The target is SsrA-binding protein from the Parcubacteria group.

Target sequence: MKEYATNPKANFDYEILETVEAGLVLKGYEVKSIKTGKVSIKGSYVKIINGIPELIGATISPYQPSNMPETYDPQQTRKLLMSKKQINVLVGLSHSQGLTLIPLKLYENHHRVKLLVGVAKGKKKHDKRRSIKKKDLARARQRGITED

Starting minibinder sequence: DIEKDRELLLKAIEEMREMDDDELAQGIVELIIFLFSGEDDEFDDFIDEKFSEDDVEQLQIYAYIFMGHDDPSKTDVETMRAFLDFIEEVLNR

Backbone model:
Amino acid sequence: MKEYATNPKANFDYEILETVEAGLVLKGYEVKSIKTGKVSIKGSYVKIINGIPELIGATISPYQPSNMPETYDPQQTRKLLMSKKQINVLVGLSHSQGLTLIPLKLYENHHRVKLLVGVAKGKKKHDKRRSIKKKDLARARQRGITED
Amino acid sequence: DIEKDRELLLKAIEEMREMDDDELAQGIVELIIFLFSGEDDEFDDFIDEKFSEDDVEQLQIYAYIFMGHDDPSKTDVETMRAFLDFIEEVLNR
């Protein structure tokens, strides 16, 4: 398992409650940039928009600029590969709990580039929300175990 | 069990060849997600045994073709059939 980028400040700024692994929809030149270390996930986040999970704000810099489209945006949004079940759970948690989806690391597993996404709660803003979140997270886990 | 996983996927490919175009497009997306999001050690061993690095690179290209652009034009039937042929060829090596 090779790690290409990490977001170590995530654990400083957030309490990580759960993690989910996702694939990414990438062009070949983006995969090459990632594998040569031309990638940062610092300051990025994940949103699910109309049922589509997206990585926003990650930077994938050109490995070889002559092979890139003229209009390539290194910070363009990228779609994630997640199962529908995972998407539905994350939408429920994000909506009802005010939780944030934070990229934790970008890595390779058996030649597949993957993103570890944390379900996260901000540390400074949530004293009142903390007791509610604990209760709602316990219920979400029960539903995830028993739902199919 | 690597051989069981191979047989299940080959059966899925056979069923997908009988789908209409809309069903086939959805099935391909689901199969790509499955191939990238599988998480147990046995499935990881299956992927490592059957899919070379070049095969995974080809899978990544197909993921972009079927899922990756801002203007989702219809992917033509020939490209969908080529994907099924690619998976079947990998599984039958």

All structures and binding outcomes here are computed predictions, not measurements.

Step 1. Predict the direction in which the binder edit Glu53His shifts affinity for the target.

Prediction: Downward; modelled affinity drops. In the binder's fourth helix, Glu53 forms a salt bridge with target Lys35 and rests against target His111. Histidine keeps the His111 contact but loses the bridge, which suggests that the negative charge matters. The starting design remains the baseline.

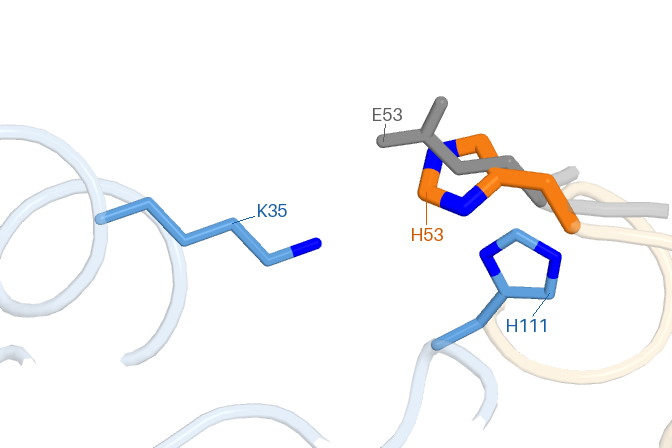
Glu53His beside target Lys35 and His111, with the old side chain in gray, the new one in orange and target residues in blue. These views use one predicted model apiece and draw its polar contacts as dashes; the text goes by what most predictions agree on, which may be fewer bonds.

Step 2. If His69Leu were made, would binding to the target suffer?

Prediction: No, it is expected to hold about steady. The binder's loop residue His69 only grazes target Lys79, and leucine finds no lasting contact, so little seems to be at stake. The edit is not kept.

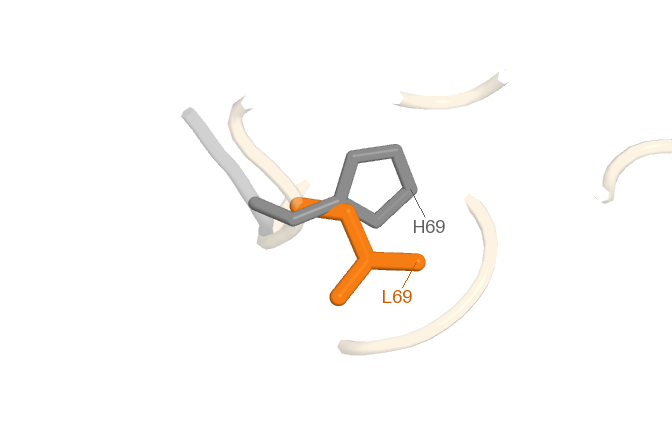
His69Leu, with no target residue near enough to be drawn.

Step 3. Judge the Phe36Gln/Tyr64Trp variant: does binding to the target drop?

Prediction: Yes, predicted binding drops sharply. In the baseline, binder Phe36 lies against target Leu81 and Arg112 and makes a backbone hydrogen bond to Lys114, while binder Tyr64 covers target Val25, Leu26 and Lys27. The variant cannot be placed reliably on the target. A polar glutamine may suit Leu81 poorly, or tryptophan may be too bulky, but the effects cannot be separated. Both edits are discarded.

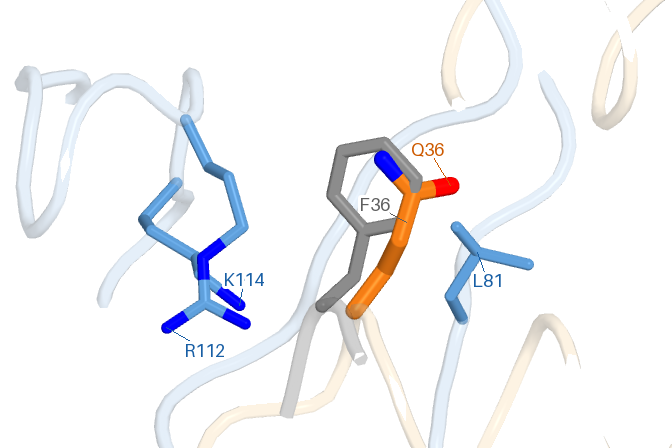
Phe36Gln with target Leu81, Arg112 and Lys114.

Step 4. Does Ile47Leu/Glu53Trp leave binding unchanged?

Prediction: No, computed binding goes down. Binder Ile47 only brushes target His110 and Arg112, whereas leucine settles against Arg112. Binder Trp53 stays against target His111 and adds a hydrogen bond to it, but gives up the salt bridge to Lys35. Elsewhere, binder Phe36 loses its backbone bond to target Lys114, and binder Tyr64 its contact with target Val25. The losses apparently outweigh the gains, and the baseline stands.

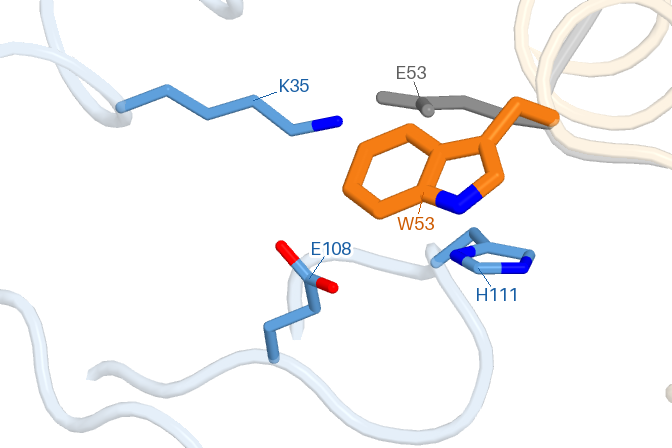
Glu53Trp with target Lys35, Glu108 and His111.

Step 5. Tell me whether the Gln60Asn variant gains or loses affinity for the target.

Prediction: It loses predicted affinity. Binder Gln60 hydrogen-bonds to the backbone of target Leu24 and leans on Val31. Asparagine offers the same amide on a side chain one carbon shorter, and it merely skims target Leu26 and Val31. Reach therefore seems important. A new hydrogen bond from binder Asp44 to target Asn109 does not compensate, and glutamine stays.

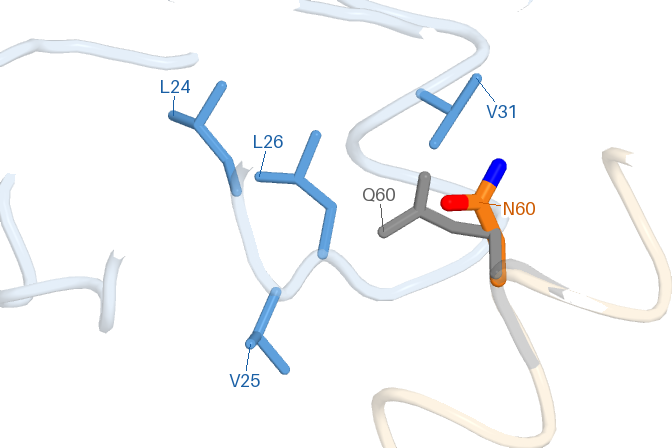
Gln60Asn with target Leu24, Val25, Leu26 and Val31.

Step 6. Predict the direction in which Phe43His/Ile47Lys shifts affinity.

Prediction: Downward; affinity is expected to fall. In the binder's third helix, Phe43 lightly touches target Arg112, and Ile47 lightly touches target His110 and Arg112. Afterward, His43 has no stable contact, Lys47 only grazes Arg112, and binder Asp44 loses its salt bridge to that arginine. The added positive charge may disturb this pairing, though the histidine could also contribute. Neither edit is kept.

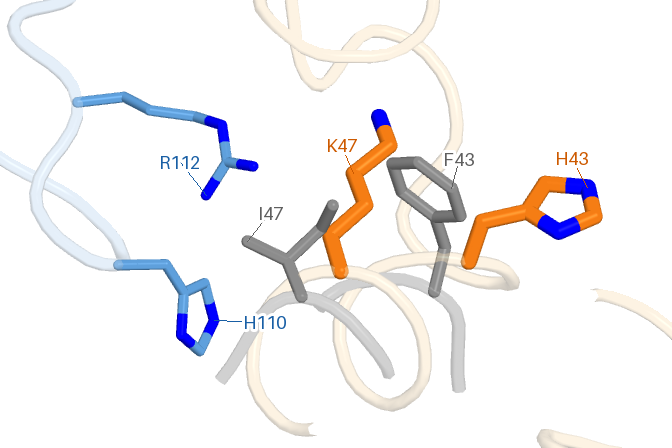
Phe43His/Ile47Lys with target His110 and Arg112.

Step 7. If Glu39Ser were made, would binding suffer?

Prediction: No, modelled binding improves. Glu39, in a binder loop, makes only glancing contact with target Gln86, while serine hydrogen-bonds to target Glu21. Backbone bonding shifts too: binder Gly38 gains a bond to target Arg112 as binder Phe36 loses its bond to target Lys114. A small, neutral side chain plausibly sits better near Glu21 than another acid does. Glu39Ser joins the baseline.

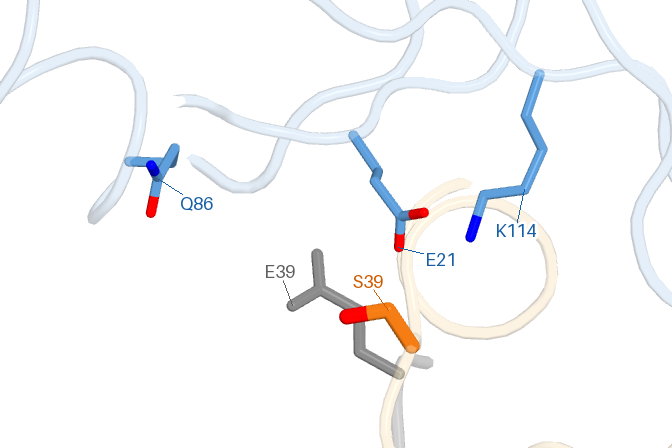
Glu39Ser with target Glu21, Gln86 and Lys114.

Step 8. Judge the Asp48Glu variant: does binding drop?

Prediction: No, computed binding holds roughly steady. Binder Asp48 both touches and hydrogen-bonds to target His110. The longer glutamate keeps the contact without the bond, and the bond from binder Ser39 to target Glu21 also disappears. This suggests that neither hydrogen bond is decisive. The baseline keeps Asp48.

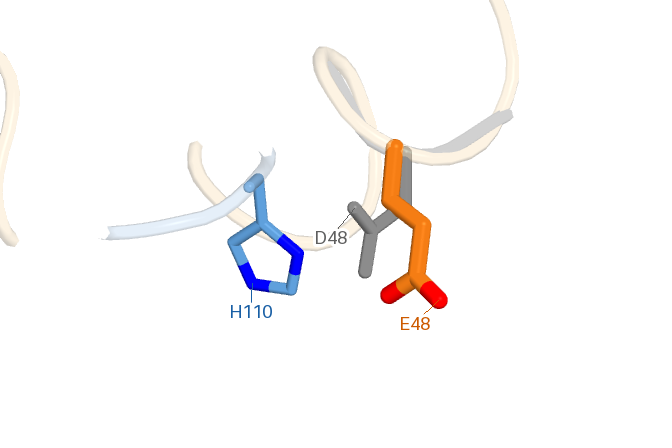
Asp48Glu with target His110.

Step 9. Does Phe36Leu/Val56Ile leave binding unchanged?

Prediction: No, predicted binding goes up. Both binder positions keep their partners: target Leu81 and Arg112 for position 36, and target His111 and Arg112 for position 56. Binder Ser37 now meets target Leu81 and makes a backbone hydrogen bond to Lys114. Reshaping the nonpolar side chains may let the end of the second helix seat more closely, although neither edit can be credited alone. Both are carried forward.

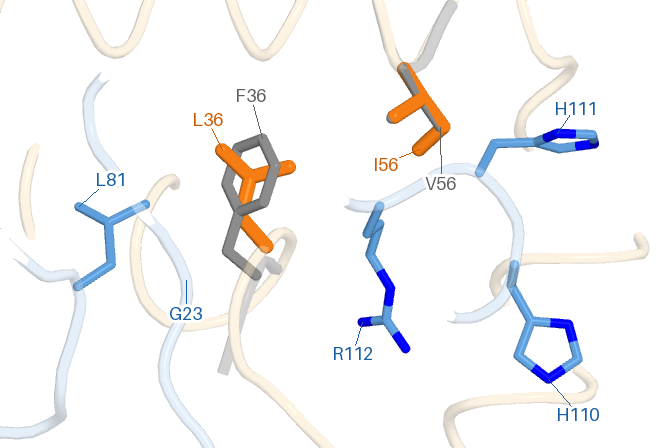
Phe36Leu/Val56Ile with target Gly23, Leu81, His110, His111 and Arg112.

Step 10. Tell me whether the Ser37Ala/Glu57Leu variant gains or loses affinity.

Prediction: It gains modelled affinity. Binder Ala37 preserves the contact with target Leu81 and the backbone bond to Lys114, so these do not need serine's hydroxyl. Binder Glu57 has no steady partner, but leucine there reaches target Val31. Binder Ile47 also comes to rest on target Arg112. Better matching of nonpolar surfaces is a reasonable explanation for the pair's effect, and both edits enter the baseline.

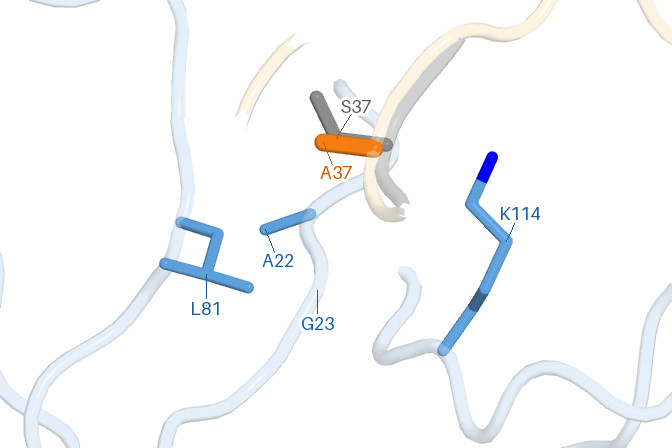
Ser37Ala with target Ala22, Gly23, Leu81 and Lys114.

Step 11. Predict the direction in which Gln26Ile/His69Gly shifts affinity.

Prediction: Neither direction; expected affinity is about the same. Binder Gln26 has only a faint contact with target Lys84, which isoleucine gives up. In this baseline, binder His69 makes a backbone hydrogen bond to target Lys79, and glycine retains it without needing a side chain. The edits are not adopted.

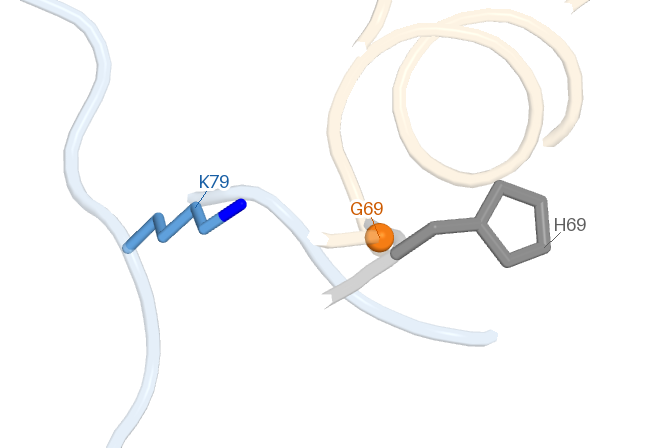
His69Gly with target Lys79.

Step 12. If Ile33Leu/Glu53Lys were made, would binding suffer?

Prediction: Yes, predicted binding suffers badly. Leucine at binder position 33 meets target Leu81 and Met82, as isoleucine does. Binder Lys53 still touches target His111, but the salt bridge is gone and a positive charge now sits near target Lys35. Charge reversal is the likelier cause, consistent with step 1, though a cost from Ile33Leu cannot be excluded. The baseline is unchanged.

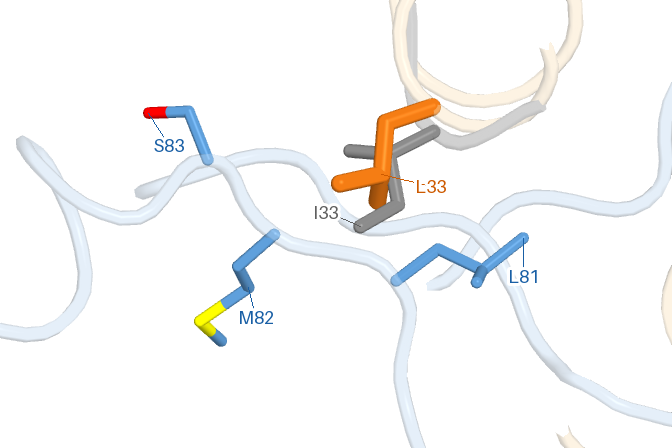
Ile33Leu with target Leu81, Met82 and Ser83.

Step 13. Judge the Val90Ile variant: does binding drop?

Prediction: No, modelled binding stays about level. Position 90 lies in the binder's fifth helix, where neither valine nor the slightly larger isoleucine makes lasting contact with the target. Valine is retained.

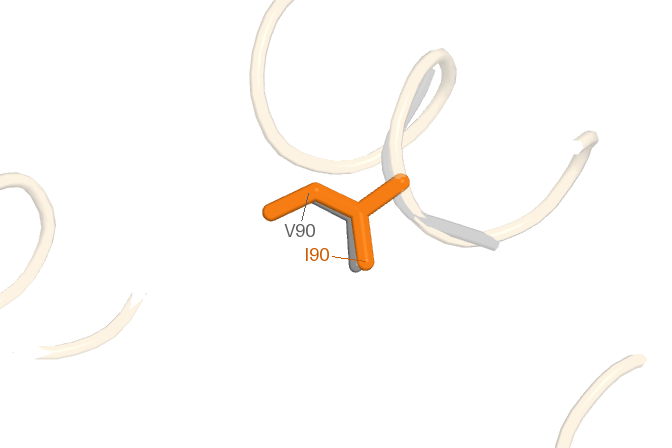
Val90Ile, with no target residue close enough to appear.

Step 14. Does Leu36Arg/Asp44Met leave binding unchanged?

Prediction: No, computed binding falls steeply. Binder Leu36 normally nestles against target Leu81 and Arg112, while binder Asp44 touches target His110 and forms a salt bridge with Arg112. No dependable arrangement emerges for the variant, so its contacts are unknown. Adding a positive charge near Arg112 while removing its acidic partner is plausibly unfavorable. Both edits are dropped.

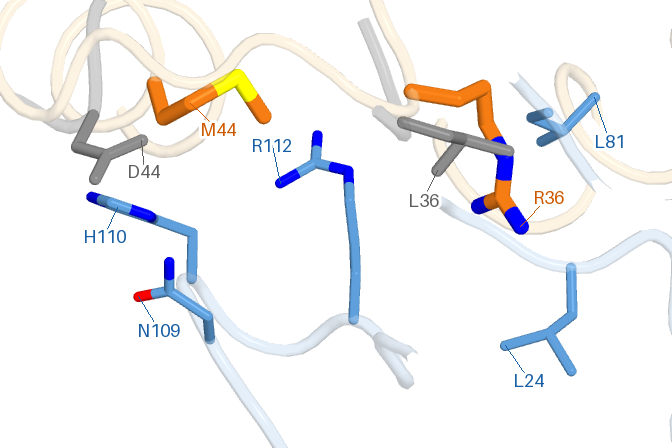
Leu36Arg/Asp44Met with target Leu24, Leu81, Asn109, His110 and Arg112.

Step 15. Tell me whether the Leu36His/Asp44Leu variant gains or loses affinity.

Prediction: It loses a great deal of predicted affinity. Binder His36 keeps leucine's contacts with target Leu81 and Arg112 and adds backbone bonds to Arg112 and Lys114. Binder Leu44 still touches target His110, but the salt bridge with Arg112 passes to binder Asp48. That arginine also loses its backbone bond with binder Gly38 and its contact with binder Ile47. The new bonds seem a poor substitute for the original arrangement, though neither edit is isolated. The baseline stands.

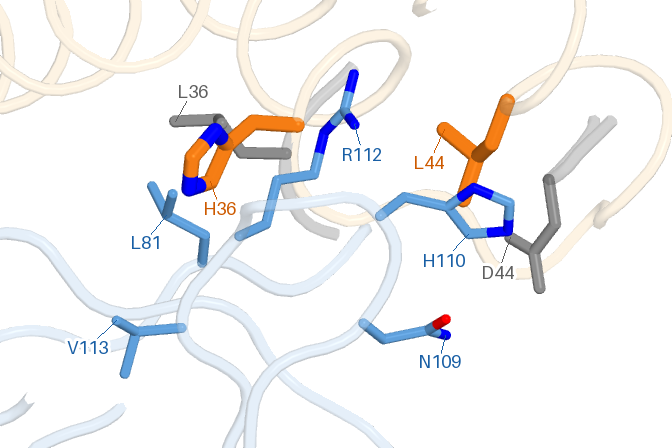
Leu36His/Asp44Leu with target Leu81, Asn109, His110, Arg112 and Val113.

Step 16. Predict the direction in which Gln60Leu shifts affinity.

Prediction: Downward; modelled affinity drops by a wide margin. Binder Gln60 bonds to the backbone of target Leu24 and fits against Leu26 and Val31. Leucine's side chain cannot form that bond and only skims these residues. Binder Leu36, Tyr64 and Met67 also lose contact with target Arg112, Leu26 and Val25, respectively. Together with step 5, this suggests that the site needs both glutamine's length and its amide. Gln60 stays.

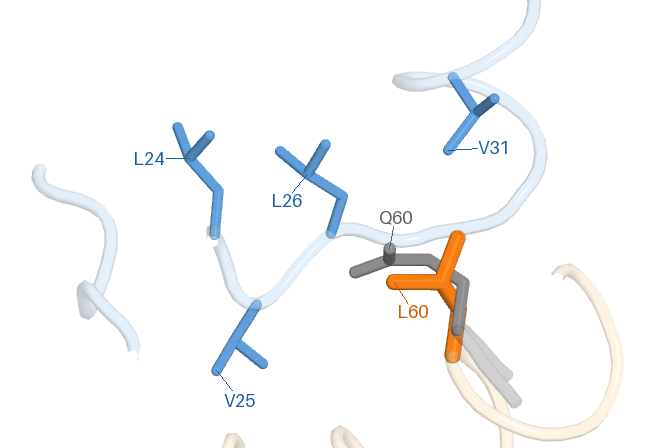
Gln60Leu with target Leu24, Val25, Leu26 and Val31.

Step 17. If Glu53Phe were made, would binding suffer?

Prediction: Yes, binding is expected to weaken. Phenylalanine lies against target Lys35 and His111, the same residues that glutamate meets, but cannot form the salt bridge. As with the other replacements at this binder position, touching the target apparently does not make up for losing the complementary charge. The edit is set aside.

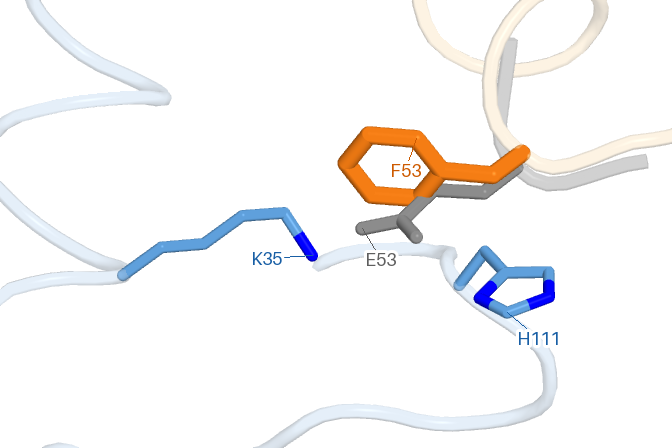
Glu53Phe with target Lys35 and His111.

Step 18. Judge the Phe51Arg/Tyr64Leu variant: does binding drop?

Prediction: Yes, predicted binding drops heavily. The binder's loop residue Phe51 only brushes target His111, whereas binder Tyr64 spreads across target Val25, Leu26 and Lys27. The variant has no reliable placement, so new contacts cannot explain the result. Losing the broad aromatic ring is a plausible cause, but the added arginine may matter too. Neither edit is kept.

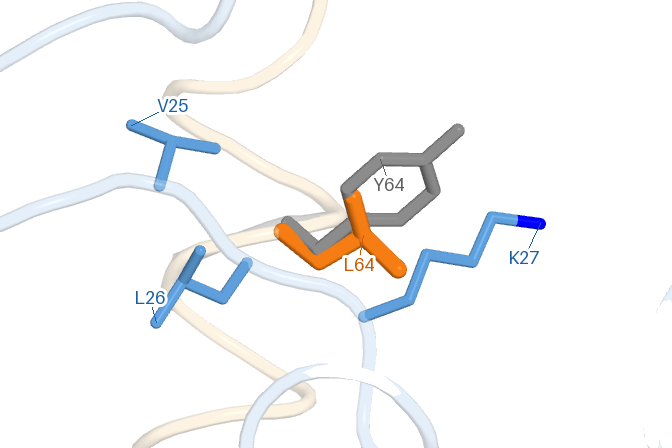
Tyr64Leu with target Val25, Leu26 and Lys27, the variant superimposed on the baseline's pose.

The best design is the baseline reached at step 10, carrying Phe36Leu/Ser37Ala/Glu39Ser/Val56Ile/Glu57Leu. It is predicted to bind far better than the starting design, and its interface is modelled with confidence.

Final sequence: DIEKDRELLLKAIEEMREMDDDELAQGIVELIIFLLAGSDDEFDDFIDEKFSEDDILQLQIYAYIFMGHDDPSKTDVETMRAFLDFIEEVLNR

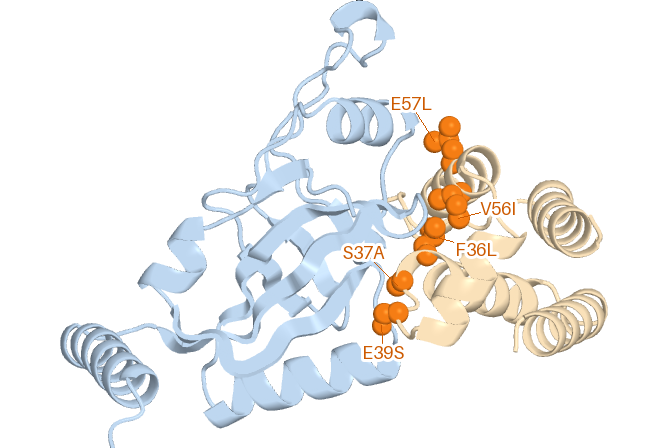
The whole final complex, with the target in pale blue, the binder in pale orange and the side chains that differ from the start as orange spheres.

Against this target, the predictions favor a binder with well-placed polar anchors among nonpolar contacts. They favor glutamate at binder position 53, paired with target Lys35, and glutamine at 60, reaching the backbone of target Leu24. Aspartate at 44, paired with target Arg112, and tyrosine at 64, covering target Val25 through Lys27, also appear worth keeping, although both are changed only alongside other edits.

Around these anchors, the favored binder has aliphatic side chains: Ile33, Leu36 and Ala37 against target Leu81, Ile56 against target His111 and Arg112, and Leu57 against target Val31. A small, neutral serine is preferred to glutamate at binder position 39, beside a stretch that makes backbone bonds to target Arg112 and Lys114. Binder positions 26, 48, 69 and 90 show little response to the edits tried. The predictions disfavor removing or reversing the charge at 53, shortening Gln60 or making it nonpolar, and combinations that put a polar residue at 36, replace Asp44 or Tyr64, or bring positive charge near target Arg112.